Substitutions in a nanobody designed against a DUF6504 domain-containing protein

The starting design is a 112-residue nanobody (VHH) that lies against strands and loops of its target, a DUF6504 domain-containing protein from the Cyanobacteriota/Melainabacteria group. All structures and changes in binding described here are computed, and none has been confirmed by measurement.

Target sequence: MKVDAKIKVAVIFEKGQVLPRWFVWEDRKYDVRSINYTWSDYQGDEKITRFAVSDGSNSYELAFNSKQISWRLHKVYSSP

Starting nanobody sequence: EVQLVESGGGLVQAGGSLRLSCVASGITISNDAMAWYRQPPGNERDWVATIRDGRTYYADSVKGRFTVSRDNAKNTLYLQMNSLEPEDTATYYCWDHDDSIWGQGTLVTVSS

Backbone model:
Amino acid sequence: MKVDAKIKVAVIFEKGQVLPRWFVWEDRKYDVRSINYTWSDYQGDEKITRFAVSDGSNSYELAFNSKQISWRLHKVYSSP
Amino acid sequence: EVQLVESGGGLVQAGGSLRLSCVASGITISNDAMAWYRQPPGNERDWVATIRDGRTYYADSVKGRFTVSRDNAKNTLYLQMNSLEPEDTATYYCWDHDDSIWGQGTLVTVSS
């Protein structure tokens, strides 16, 4: 399900990387139990780093815009 | 009708190998982000491996033992599983991220 909503993300900075720990969407907290993998692309000249994450039940695509220093929830993948 | 159909599961002894197949019909998967998940008995579905944009990604528990690949001519996703352990026992599911569809699953049982 495509969501594309601005969110708040708690992050840890480690070895030059931004690692999401939890996020808030629609006033609910979601814990990042795992970061499955990451990839990057560009929207115009802005680098977007994307995180495939799991909270133990569902999976999410979080998008970090390093130029704006902002986060979006791009997609939610429900488990069957 | 759009379908993903997994096959190749079965009973295997620890240390053995299996190759799973996921055949797509009604869609073309050649440029899609495709993944394997597994659901151990009585547990939630866990991510195993992804192929996206010519790159492959693996869960730590399977790195070096499992290989995901794709044959575009056959519209098929594969999971080569080597050095199988009893902890790998699960129903394995194929997932297409771009079309948001799951396969029916194939059972892998690893005995000690």

Numbering is sequential along each chain and follows no antibody scheme. Binder T50 and Y57 in CDR2 join framework W47 around target Y37, while W47 also meets target N36 and binder R52 rests on target W39. In CDR3, W95 lies against target Y77. Framework R45 and W102 contact target P80, and framework E44 hydrogen-bonds to the backbone of target S57. Each mutant is made from and compared with the baseline, the best design so far.

H97I, in CDR3, is predicted to impair binding severely. The histidine only grazes target Y37 and Y77, yet with isoleucine the nanobody cannot be placed reliably. Such light contacts do not explain the size of the loss in this background.

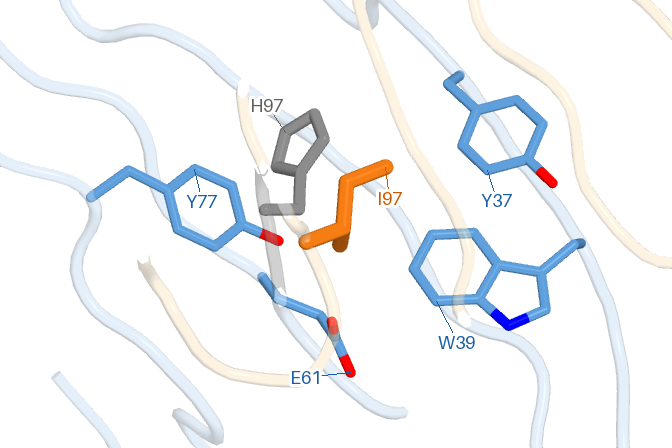
H97I is shown with target Y37, W39, E61 and Y77, with the old side chain gray, the new one orange and target residues blue. Dashes in these pictures mark polar contacts in a single prediction; the discussion ignores those that don't recur across predictions.

T50M/W95F is expected to be a much weaker binder than the starting design. It lengthens the side chain against target Y37 and shrinks the ring against target Y77. No dependable complex emerges, and the two effects cannot be separated from this mutant alone.

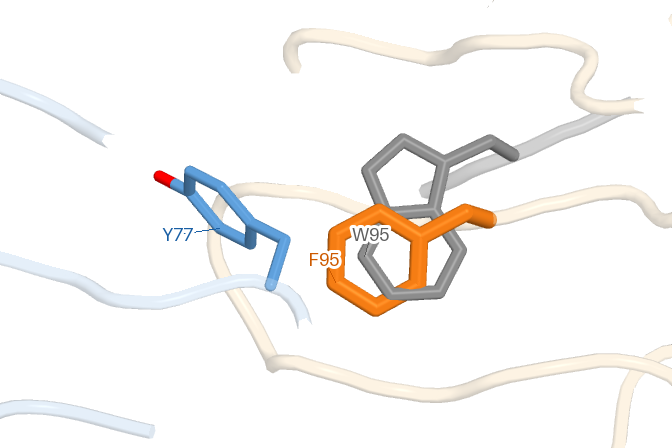
W95F is shown beside target Y77.

M34L/D99E/S100E is predicted to improve binding and becomes the baseline. Binder positions 34 in CDR1 and 99 in CDR3 have no persistent target contact before or after. Binder S100 also has none, but E100 hydrogen-bonds to the backbone of target M1. The longer reach of glutamate plausibly helps, although none of the substitutions is isolated.

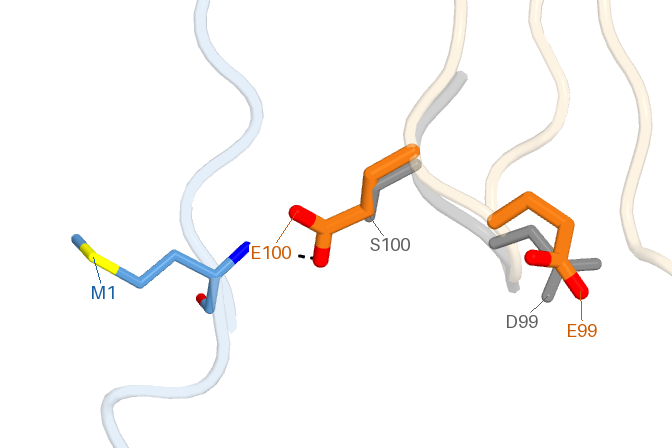
S100E and D99E are shown with target M1.

With T50D/Y57R/E100M, predicted binding is far weaker and the binding mode becomes uncertain. Charged groups replace two neutral residues that lay against target Y37, and methionine lacks the carboxylate that reached target M1. Any of these changes could contribute.

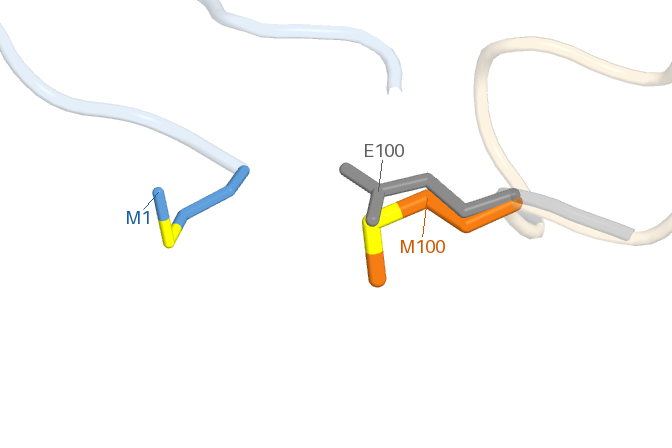
E100M is overlaid on the baseline pose near target M1.

Y57K underperforms badly in silico. The binder tyrosine rested against target Y37, whereas the lysine mutant finds no well-defined position on the target. A flexible, charged chain is probably a poor replacement for the phenol ring.

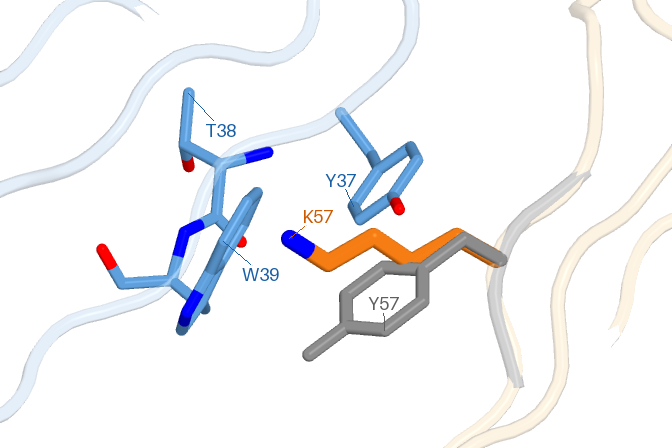
Y57K is overlaid on the baseline pose with target Y37, T38 and W39.

For R52I/H97M, the prediction is much weaker binding. In the baseline, binder R52 lies on target W39, and H97 both touches and hydrogen-bonds to target Y77. The replacements remove a guanidinium group suited to aromatic faces and a hydrogen-bonding ring. Either loss may matter, and there is no trustworthy model of the new contacts.

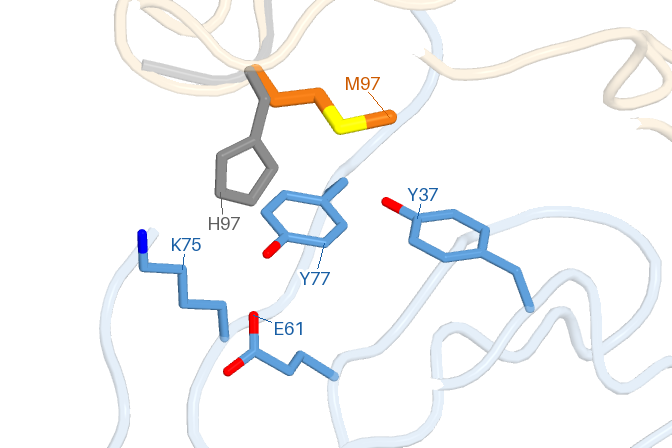
H97M is placed on the baseline pose among target Y37, E61, K75 and Y77.

R52Y/Y57N/E100S is predicted to impair binding greatly. It alters the partners of target W39 and Y37 together and restores the serine that made no lasting contact with target M1. The complex is no longer modelled convincingly, and no one substitution can be blamed.

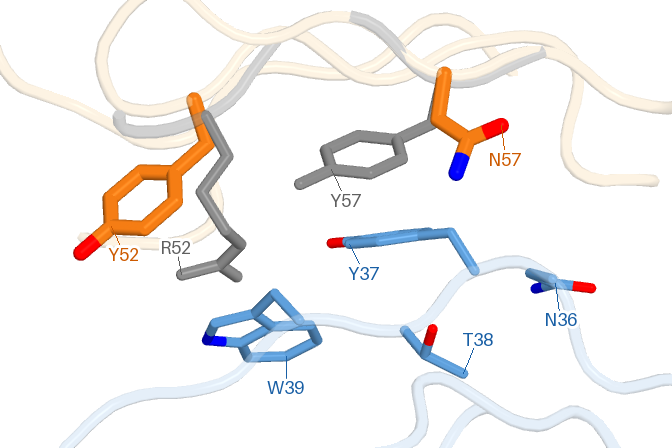
R52Y and Y57N are overlaid on the baseline pose with target N36, Y37, T38 and W39.

T50R is expected to be a far weaker binder. The compact threonine sits against target Y37, a residue it shares with binder W47 and Y57. Arginine may be too long or too highly charged for that space, although its placement is unresolved.

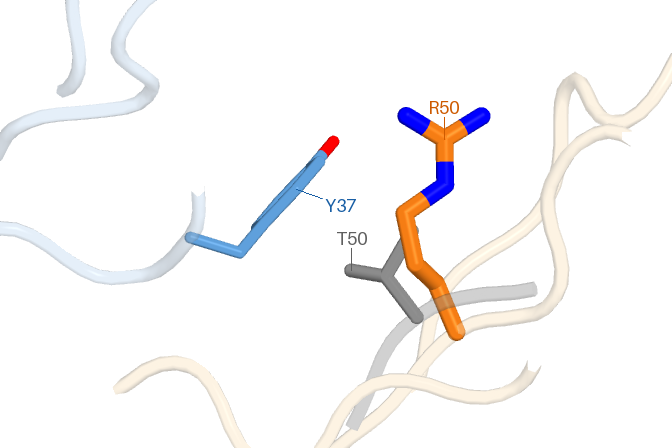
T50R is placed on the baseline pose beside target Y37.

D32N/R55G/E99D strongly underperforms the baseline in silico. None of these binder residues, one from each CDR, touches the target consistently, so contacts do not explain why a defined complex is lost. Altered loop conformation or charge balance is a possible cause.

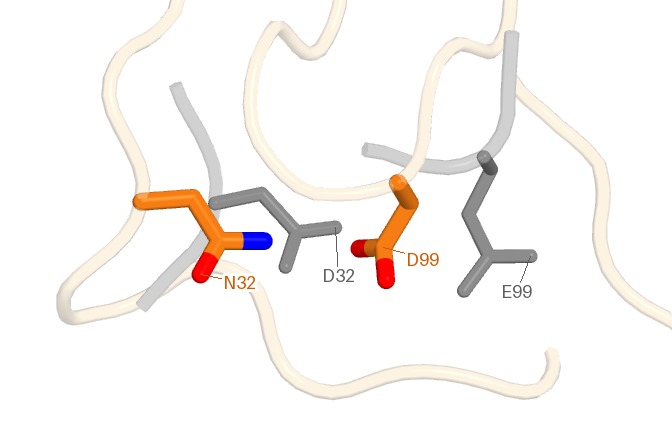
D32N and E99D are shown, with no target residue near enough to draw.

Y57F makes predicted binding much weaker. Phenylalanine keeps the ring that lay against target Y37 and lacks only the hydroxyl, yet the nanobody no longer settles reliably on the target. The hydroxyl therefore seems to matter, although the baseline contacts show no hydrogen bond that would explain why.

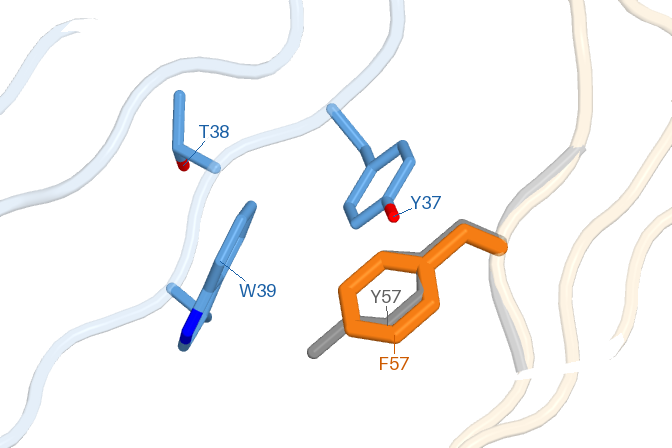
Y57F is superimposed on the baseline pose with target Y37, T38 and W39.

T50L/R52I/H97D is predicted to impair binding sharply. The side chains facing target Y37, W39 and Y77 all change, and the resulting arrangement is uncertain. Aspartate may be costly to bury against target Y77, but the bulkier leucine or the loss of arginine could equally be responsible.

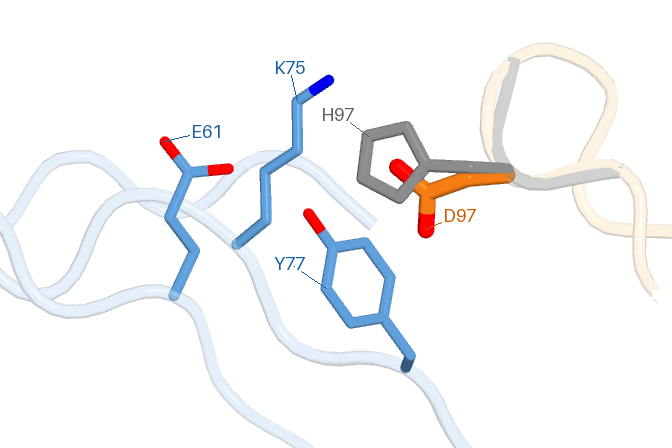
H97D is overlaid on the baseline pose near target E61, K75 and Y77.

W95F on its own outperforms the baseline in silico and is carried forward. Phenylalanine keeps the contact that tryptophan made with target Y77, and binder E100 now lies against that tyrosine too. The smaller ring may let CDR3 settle closer. This casts suspicion on T50M in the earlier T50M/W95F mutant, although the backgrounds differ.

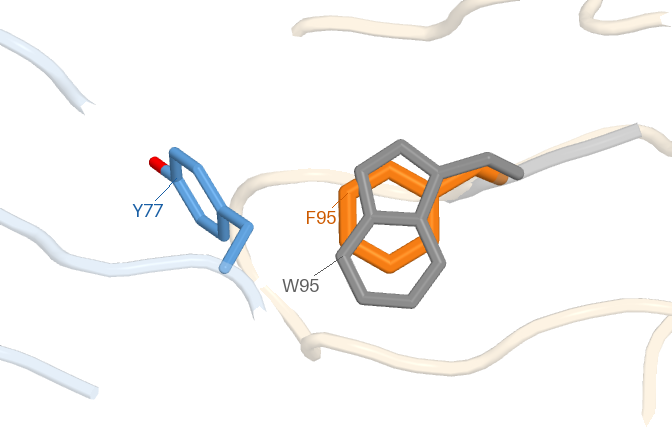
W95F is shown with target Y77.

R52S/E100P is expected to bind far more weakly than the new baseline. Serine is probably too short to cover target W39 as arginine did. Proline constrains the CDR3 backbone and removes the glutamate that engaged target M1 and Y77. Either change could account for the lack of a credible complex.

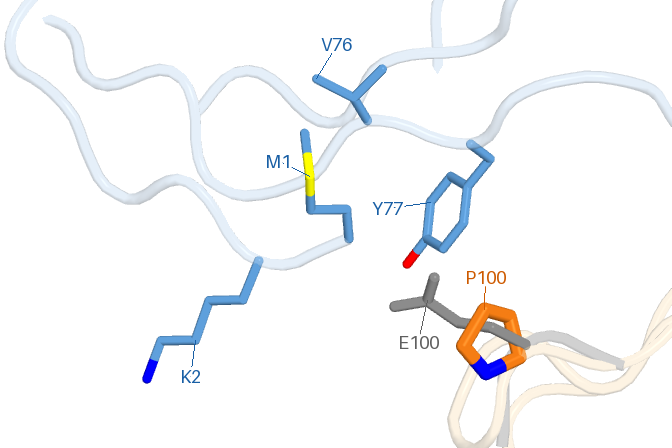
E100P is placed on the baseline pose with target M1, K2, V76 and Y77.

D53S leaves predicted binding essentially unchanged and is not retained. The CDR2 aspartate only brushes target W39, and serine makes no lasting contact, consistent with a peripheral position that contributes little.

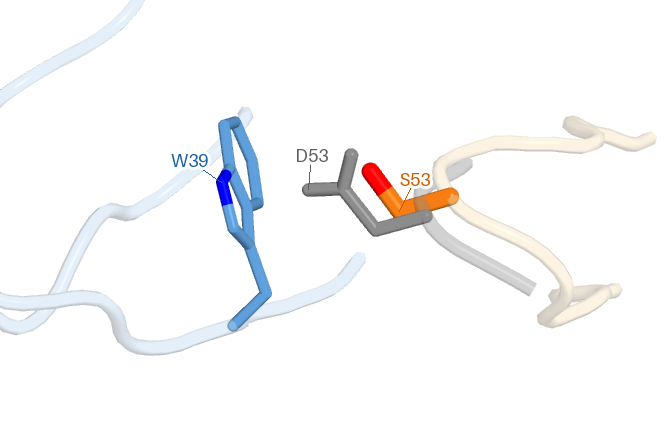
D53S is shown near target W39.

Y57W/E100L underperforms by a wide margin in silico. Tryptophan brings a larger ring to the position facing target Y37. Leucine might still touch target Y77, but its side chain cannot hydrogen-bond to target M1 as glutamate did. The model is too uncertain to show which change matters more.

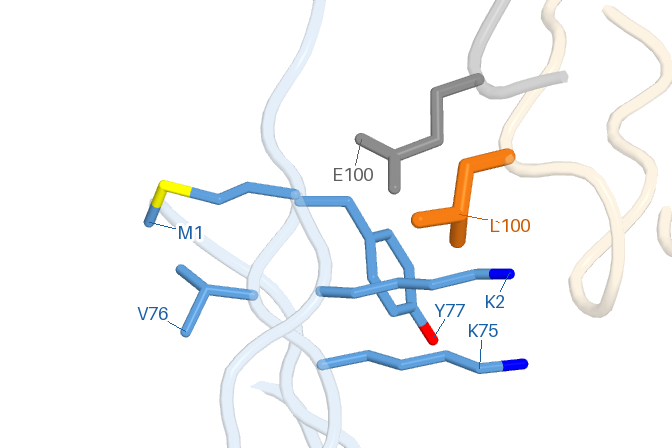
E100L is shown with target M1, K2, K75, V76 and Y77.

H97I/E100D is predicted to improve binding greatly and becomes the baseline. Binder I97 keeps the histidine's contact with target Y77 and adds a backbone hydrogen bond to target K75. Binder D100 gives up the glutamate's contact with target Y77 but retains the bond to the M1 backbone, and it now sits against target S78, hydrogen-bonding to both its backbone and its side chain. Elsewhere, salt bridges form from binder R52 to target E61 and from binder D98 to target K75, and binder E44 rests against target S57.

The shorter acid may draw CDR3 toward the target's C-terminal segment, while the β-branched isoleucine may favor an extended backbone beside the target strand. Because H97I alone is strongly unfavorable in the starting design, its effect appears to depend on D100, the substitutions retained earlier, or both. E100D is not tested alone, so the gain belongs to the pair.

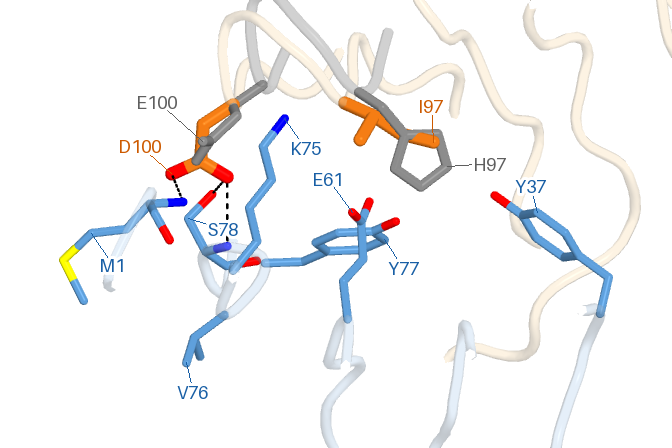
E100D and H97I are shown with target M1, Y37, E61, K75, V76, Y77 and S78.

With Y57N/I97T, predicted binding is much weaker. Asparagine removes the ring facing target Y37, and threonine keeps the β-branch of isoleucine but offers target Y77 less nonpolar surface. No reliable arrangement is found. The other results at binder position 57 suggest that Y57N could suffice, leaving the effect of I97T unknown.

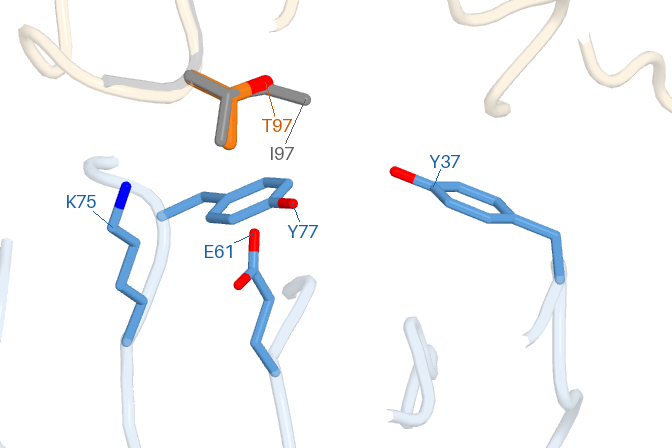
I97T is overlaid on the baseline pose with target Y37, E61, K75 and Y77.

Y57Q is expected to be a much weaker binder. Glutamine offers a polar tip but no ring to lay against target Y37, and the complex becomes poorly defined. Together with Y57F and Y57K, this suggests that the position needs both the ring and the hydroxyl of tyrosine.

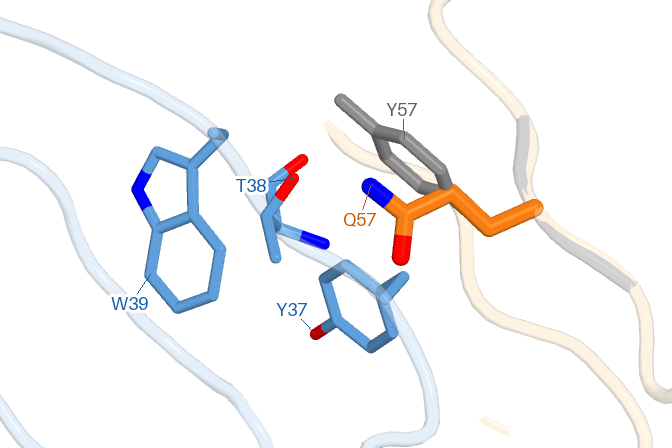
Y57Q is superimposed on the baseline pose with target Y37, T38 and W39.

The best design overall carries M34L/W95F/H97I/D99E/S100D relative to the start. It is predicted to bind far more strongly than the starting nanobody, and its interface is modelled with confidence.

Final nanobody sequence: EVQLVESGGGLVQAGGSLRLSCVASGITISNDALAWYRQPPGNERDWVATIRDGRTYYADSVKGRFTVSRDNAKNTLYLQMNSLEPEDTATYYCFDIDEDIWGQGTLVTVSS

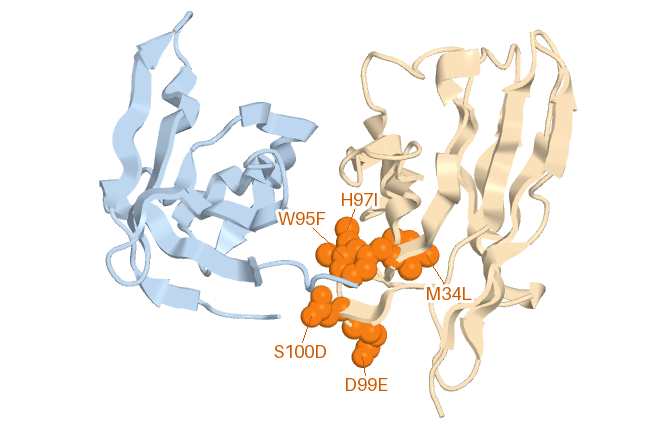
The final complex is shown with the target pale blue, the binder pale orange and the side chains that differ from the start as orange spheres.

The predictions favor a binder that covers the target aromatics Y37, W39 and Y77 and makes polar contacts around them. Target Y37 is best served by binder W47, a compact threonine at 50 and tyrosine at 57. Arginine suits position 52, where it lies on target W39, hydrogen-bonds to target Y37 and pairs with target E61, although it is only ever replaced alongside other residues. The framework also carries part of the interface. The binder's own Y37 touches target Y77 and hydrogen-bonds to target S59, binder E44 meets target S57, and binder R45 and W102 cover target P80, with W102 also bonding to target S78.

In CDR3, the predictions favor phenylalanine over tryptophan at 95 against target Y77, and isoleucine at 97 combined with aspartate at 100, which bonds to target M1 and S78. An acid at 98 complements target K75. They argue against replacing binder Y57, even with phenylalanine, against long or charged side chains at 50, and against introducing I97 without its accompanying substitutions. Every mutant that gives up the arginine at 52 or the acid at 100 also fares poorly in silico, always alongside other changes, so both are best kept.